# Substitutions in a minibinder against a bacterial VOC family protein

The starting design was a 93-residue minibinder that lay with its helices 1 and 4 against the target, a bacterial VOC family protein.

Target sequence: MVVADSLNPFGLHRITPYLIVPGVNSLIIFLQNIFEAELRGAPKMREDGSVMHAELSIGDSVVMMGEPTEEIRAIPASLYVYVPDCDKTYAKAIKEGGLSIMEPQNFPHGDRYGGIQDPSGNLWWIVTHIKK

Starting binder sequence: MEKLTEKTQENLIKFFKRNMENVLRLKPDPEMKKEFEKAYEEMKKNKDKAIEYNYKFLEIVKKYTSEKIYKFFKKMVEDGIKMILKKDKERQQ

A model of the two together, with the target as the first chain:
């Protein structure tokens, strides 16, 4: 069990991914579908109706996101995510519009994982730890 | 009903385009894309109707996507229109 970091009152770990990518609304839906992600409150909008800030919980972790601006360029990420059954989650990601980067396969260090690209351009390595 | 400012019309047009691109990222349906593009071009020629075209956006989403996608975008579009209009009123004062 991961204990909340005492350096903040919001229950965040020391590092939280912050995805600055186009298509935040569709990304929220995609992550809800494949990782059972949950919104942490309502998304906050800019004056022009774009999403300035949204937060999703995925298990014990939080991912933040916002639409890019002229001042803050898009910064897609590459994320390694442990799930109970990477084959099921990978298959669901493809069904929900993800693009395959690598089909799930076993690696010597004991992880089985595949890779997908989400609709906003982030890479997700969907991982299940298996003992050899 | 008070006429929309030019700035508000521009924001509503950009809002439509952003939402259209958002939905197409998730579901790149060619027929939905054609309907979005037609509505977008019509809205640019009828800027005083920009609010109505943003509701037309939701009609297109409902036609081509799941109930879950539609409900999500309905809330985001309605909230976005409210924000854009609120800021327009503040600018006029």
């Amino acid at each position: 069990m991961v204990v909340a970091d005492s350096l903040n009152p919001f229950g965040l770990h020391r590092i939280t991914p912050y995805l600055i990518v186009p298509g935040v609304n569709s990304l929220i839906i995609f992550l809800q579908n494949i990782f059972e992600a949950e919104l942490r409150g309502a998304p906050k909008m800019r004056e022009d109706g774009s999403v300035m800030h949204a937060e999703l919980s995925i298990g014990d972790s939080v991912v933040m996101m916002g639409e890019p601006t002229e001042e803050i360029r898009a910064i897609p990420a590459s994320l390694y995510v442990y799930v109970p059954d990477c084959d099921k989650t990978y298959a669901k990601a493809i069904k929900e519009g993800g693009l395959s980067i690598m089909e799930p396969q076993n690696f010597p260090h004991g992880d089985r994982y595949g890779g997908i690209q989400d609709p906003s351009g982030n890479l997700w390595w969907i991982v299940t730890h298996i003992k050899k | 009903m008070e006429k929309l400012t030019e700035k508000t019309q521009e924001n509503l047009i950009k809002f439509f385009k952003r939402n259209m691109e958002n939905v197409l990222r998730l579901k790149p349906d060619p027929e939905m894309k054609k309907e979005f593009e037609k509505a977008y071009e019509e809205m640019k020629k009828n800027k005083d109707k920009a609010i109505e075209y943003n509701y037309k956006f939701l009609e297109i989403v409902k036609k081509y996507t799941s109930e879950k996608i539609y409900k999500f975008f309905k809330k985001m579009v309605e909230d976005g229109i409210k924000m854009i209009l609120k800021k327009d009123k503040e600018r006029q004062q």

Every structure and effect described here came from a computer prediction, and none was measured.

On binder helix 1, N11, F15 and R18 met the target's D48–S50 loop, while N22, R25 and L26 lay along the target's P22–I29 stretch, where a loop runs into a helix. On binder helix 4, K68, I69, F72 and F73 faced that same target helix. Further along, binder M76 reached target N25, P43 and M45, and binder I84 and K87 touched target D48 and E47, respectively.

Each variant was made from, and compared with, the template, meaning the best design up to that point. Substitutions always refer to the binder.

## 1. I13V

I13, in binder helix 1, had no consistent contact with the target. Shortening it to valine left computed binding essentially unchanged, and the starting design remained the template. V13 made no lasting contact either, which probably explains why losing a methyl group mattered so little.

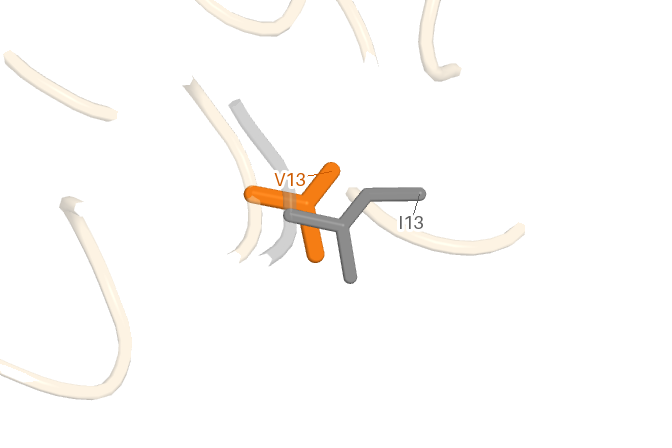
I13V, with no target residue near enough to draw; close-ups show the old side chain in gray, the new one in orange and target residues in blue. Dashes in these pictures mark polar contacts in a single prediction; the discussion ignores those that don't recur across predictions.

## 2. R25P+K68Q

Binder R25 rested against target P22, and binder K68 formed a hydrogen bond with target N33. The double substitution was strongly disfavored by the calculation. The binder could no longer be placed reliably on the target. Proline lacks the backbone NH that a helix relies on and may have distorted helix 1, but the two effects were not separated.

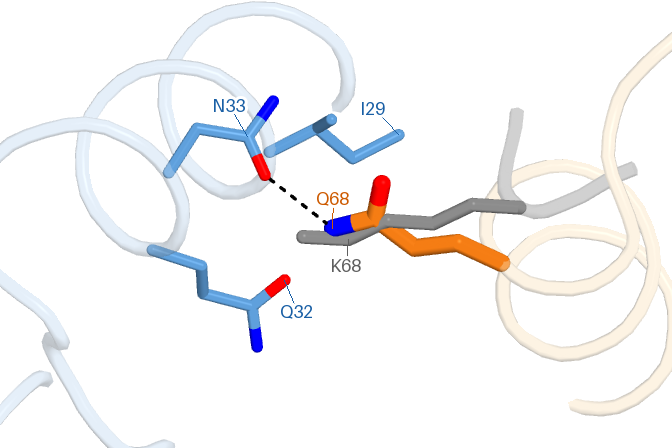
K68Q beside target I29, Q32 and N33.

## 3. F15H+R18K

Binder F15 lay against target G49. Binder R18 formed a salt bridge with target D48, hydrogen-bonded to its backbone and touched target S50. With both replaced, computed binding went down, and no dependable arrangement of the complex emerged. Lysine keeps the charge but lacks arginine's broad hydrogen-bonding group, and histidine is more polar than phenylalanine, so either could have loosened the hold on this loop.

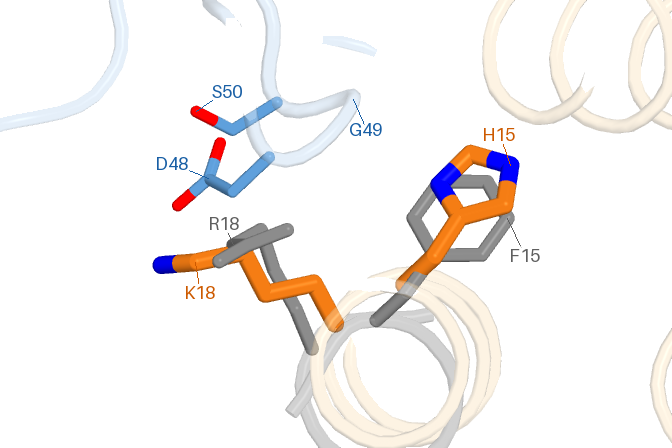
F15H and R18K with target D48, G49 and S50.

## 4. K68T

Threonine replaced binder K68, the hydrogen-bond partner of target N33. The change was predicted to be tolerated, without a clear gain, and was not carried forward. T68 had no persistent target contact. Elsewhere, binder N11 and R25 gained hydrogen bonds to the backbones of target E47 and P119, respectively, while binder I84 left target D48. The bond to N33 thus seemed dispensable, or at least replaceable.

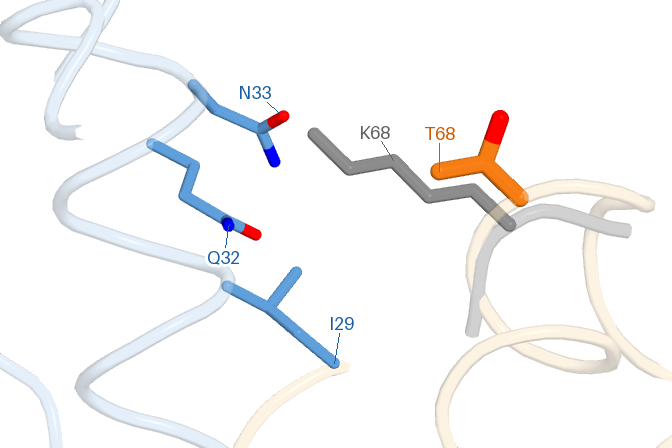
K68T near target I29, Q32 and N33.

## 5. R25F+K68M

Hydrophobic side chains replaced binder R25, which touched target P22, and binder K68, which bonded to target N33. Computed binding fell sharply, and the binder's position became uncertain. Since position 68 had accepted threonine, suspicion fell mainly on the loss of R25, although methionine could have had a cost of its own.

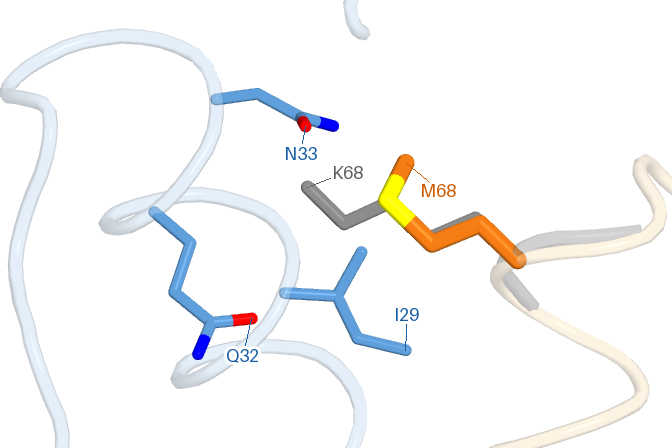
K68M, with the variant overlaid on the earlier design's pose, beside target I29, Q32 and N33.

## 6. L26R+F72V

Binder L26 contacted target S26 and I29, while binder F72 covered target N25, I28 and I29. Replacing both was predicted to be very damaging, and the model settled on no trustworthy placement. Arginine would bring charge to the nonpolar surface around target I29 and valine would cover less of it, so both are plausible causes.

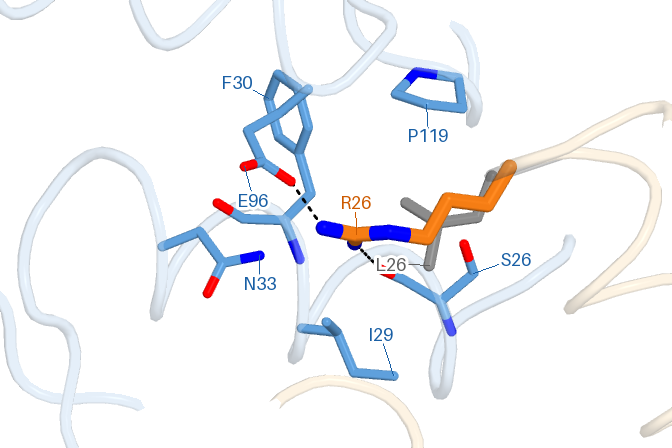
L26R with target residues including S26, I29, F30 and N33.

## 7. V77A

V77, in binder helix 4, made no sustained contact with the target. With alanine there, computed binding went up, and this variant became the template. A77 did not engage the target either, and binder N22 lost its hydrogen bond to the backbone of target N25. The contacts did not explain the gain; a subtle change in the binder's own packing is one possibility.

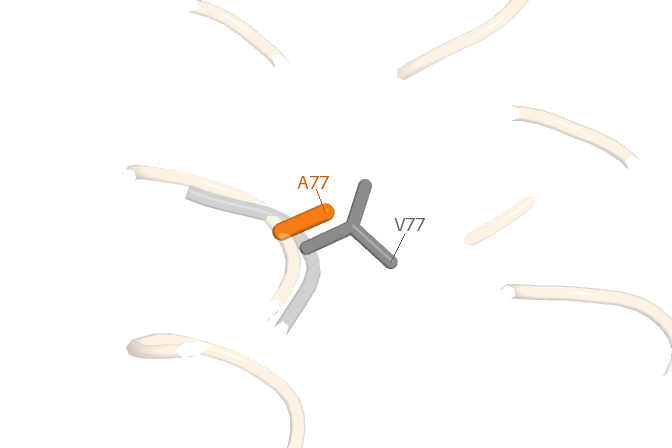
V77A, with no target residue close enough to be shown.

## 8. M76Q

Binder M76 nestled against target N25, P43 and M45. Glutamine, similar in length but polar, was disfavored by the calculation. Q76 hydrogen-bonded to target N25 and still touched M45, but no longer P43. Binder N22 regained its bond to the target N25 backbone, while binder L26 lost contact with target S26 and F30. The added hydrogen bonds apparently did not repay the lost packing.

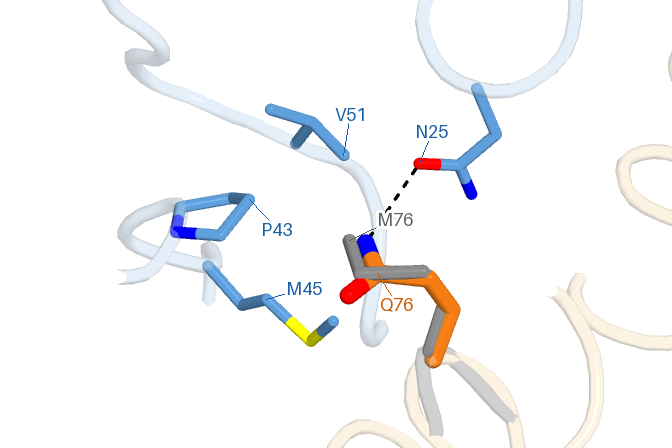
M76Q among target N25, P43, M45 and V51.

## 9. Q9K

Q9, early in binder helix 1, had no regular partner on the target. Lysine made no appreciable difference to computed binding and was not retained. K9 also stayed out of the interface, so its charge probably had nothing on the target to pair with.

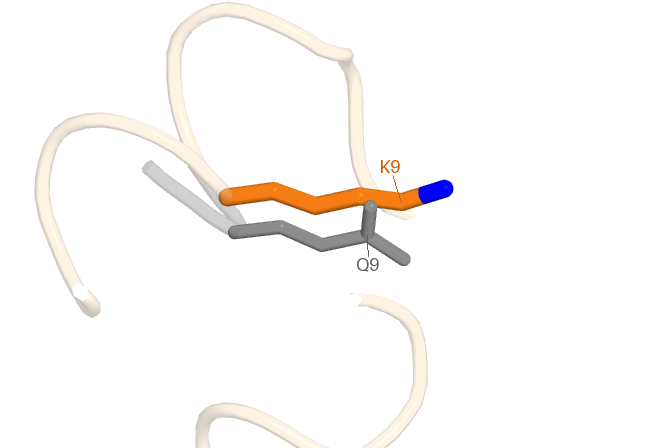
Q9K, with no target residue within drawing distance.

## 10. R25Y+D79S

In the template, binder R25 touched target P22 and P119 and hydrogen-bonded to the P119 backbone, whereas binder D79 only grazed target M45. The pair of substitutions was expected to hurt greatly, and it left the complex poorly defined. Every variant that replaced R25 fared very badly, suggesting that a long, flexible hydrogen-bond donor suits this spot. Each also carried a second substitution, however.

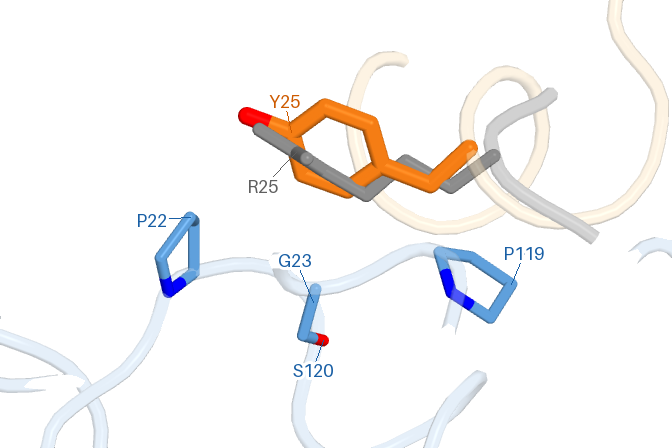
R25Y next to target P22, G23, P119 and S120.

## 11. N22F

Binder N22 sat against target G23 and N25 and made hydrogen bonds with target S26, including its backbone. Phenylalanine sent computed binding steeply down, with no reliable docking of the binder. Backbone groups at the start of a helix often need polar partners. A small amide can serve as one, whereas a phenyl ring cannot and probably crowded the site.

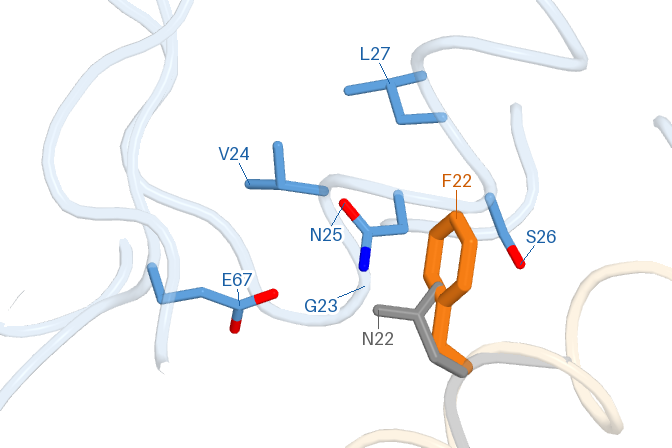
N22F, with the variant superimposed on the earlier design's pose, near target G23, V24, N25 and S26.

## 12. L26F

Binder L26 fitted against target S26, I29 and F30 in the template. The larger phenylalanine was predicted to be severely damaging. F26 kept only target I29, and binder K68 lost its bond to target N33. The hydrogen bonds of binder N22 also rearranged, and binder D79 settled against target M45. The rigid ring likely fitted less well than leucine, implying that shape mattered here as well as hydrophobicity.

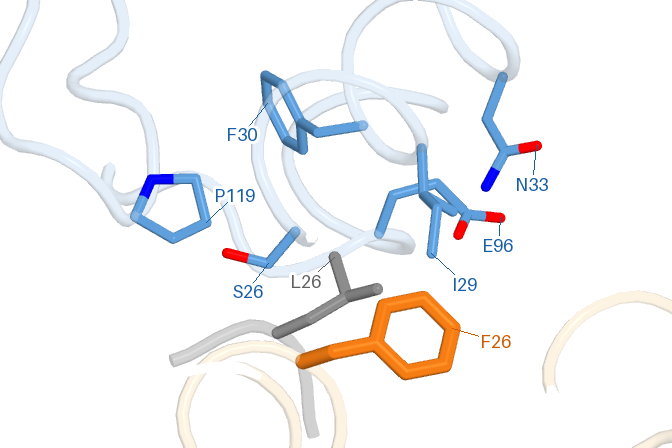
L26F with target residues including S26, I29, F30 and N33.

## 13. N22H

Histidine replaced binder N22, the neighbor of target G23 and N25 and hydrogen-bond partner of target S26. The calculation heavily disfavored it and gave no convincing binding geometry. Histidine can form hydrogen bonds, yet it fared much like phenylalanine. The site therefore seemed to depend on asparagine's size and geometry, beyond polarity alone.

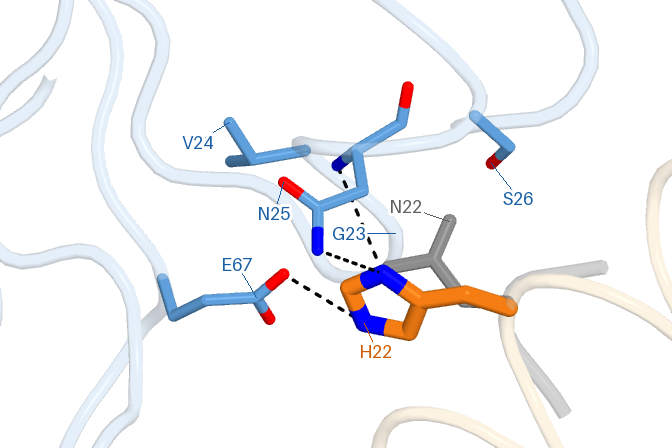
N22H beside target G23, V24, N25, S26 and E67.

## 14. F72Y

This substitution added a hydroxyl to binder F72, the ring lying over target N25, I28 and I29. Computed binding went down. Y72 kept those contacts and hydrogen-bonded to target N25, and binder N22 and M83 gained contacts too, while binder L26 parted from target S26. The contacts alone did not account for the decline, though partly burying a hydroxyl may have cost more than its bond returned.

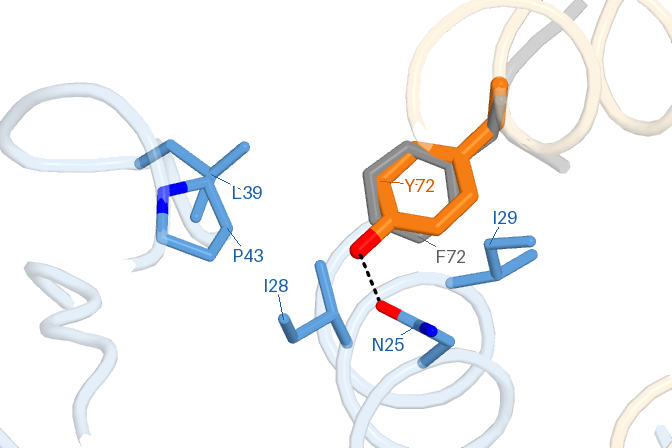
F72Y with target N25, I28, I29, L39 and P43.

## 15. L26F+K87N

Binder L26 lay against target S26, I29 and F30, and binder K87 leaned on target E47. Together the substitutions were expected to hurt badly, and the binder's placement was too uncertain to read contacts from. L26F alone had caused a large predicted loss and could suffice to explain this one, leaving the effect of K87N unknown.

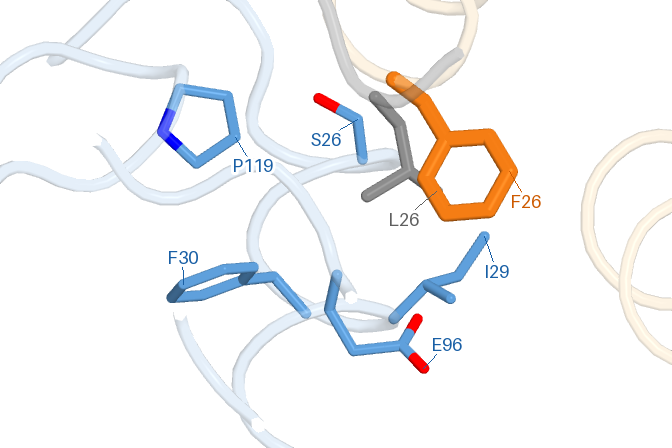
L26F near target S26, I29, F30, E96 and P119.

## 16. F72V+F73H

The adjacent binder rings F72 and F73 both contacted target N25 and I29, with F72 also reaching I28. Changing them lowered computed binding greatly, and no well-defined complex was obtained. Loss of hydrophobic cover over the target helix was the likely cause. Neither substitution was tried alone, so their shares could not be assigned.

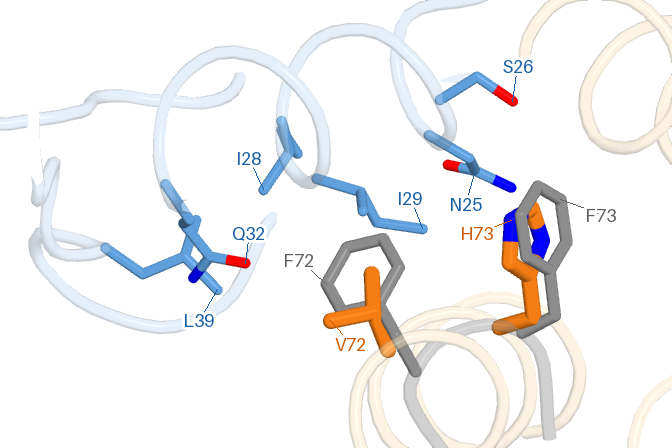
F72V and F73H with target residues including N25, I28 and I29.

## 17. M76Q+G80Y

Binder M76 contacted target N25, P43 and M45, while binder G80, lacking a side chain, only brushed target M45 and G49. The combination was predicted to be highly advantageous and became the template.

Y80 lay against target M45, E47 and G49 and hydrogen-bonded to the E47 backbone. Q76 bonded to target N25 while touching both P43 and M45. Binder N11, K14 and R18 gained contacts with target E47, D48 and G49, respectively. In exchange, the backbone of binder N22 lost its bond to target S26, binder L26 left target F30, and binder I84 left target D48.

M76Q alone had been disfavored on the same template, which points to the tyrosine as the source of the gain, probably because it filled a gap beside the target loop. G80Y was not tried alone, so whether Q76 helped in its presence remained open.

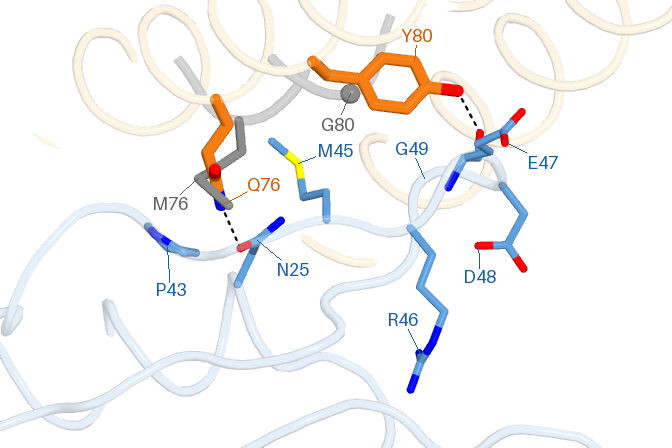
M76Q and G80Y with target residues including N25, P43, M45, E47 and G49.

## The resulting design and the target's preferences

The best design overall was V77A+M76Q+G80Y, with computed binding far above that of the starting design and a confidently modelled interface.

Final binder sequence: MEKLTEKTQENLIKFFKRNMENVLRLKPDPEMKKEFEKAYEEMKKNKDKAIEYNYKFLEIVKKYTSEKIYKFFKKQAEDYIKMILKKDKERQQ

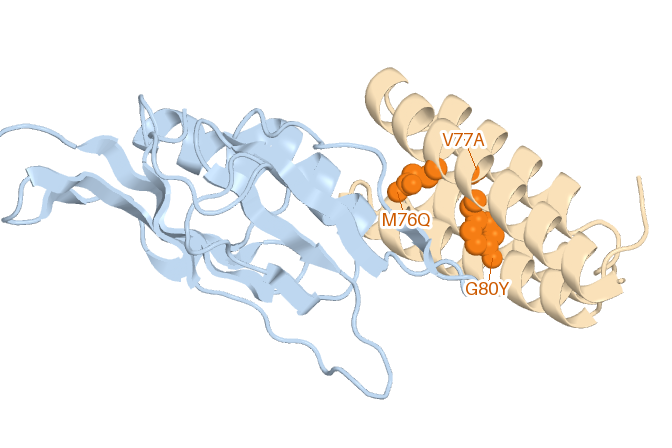
The whole final complex, with the target in pale blue, the binder in pale orange and side chains that differ from the start as orange spheres.

The predictions favored a binder that held two target regions at once. At the target helix around N25–I29, they preferred a compact amide at binder position 22, leucine at 26 and phenylalanine at 72. Binder R25 and F73 also looked worth keeping, although that evidence came only from double substitutions.

At the target's M45–S50 stretch, they favored tyrosine at binder position 80, offering both broad packing and a bond to the target backbone. It was accompanied by Q76, although methionine was preferred there while position 80 was glycine. Binder F15 and R18, tested only together, supplied a ring against target G49 and a positive charge for D48. In the final model, binder R91 added a salt bridge to target E47. Outside the interface, alanine was preferred to valine at binder position 77, while I13V, Q9K and, at the interface, K68T were neutral.

The calculations argued against rings at binder positions 22 and 26, a hydroxyl on F72, and stripping hydrophobic cover from target I29. An extra hydrogen bond was not enough in itself: the largest predicted gain came when one arrived together with new packing.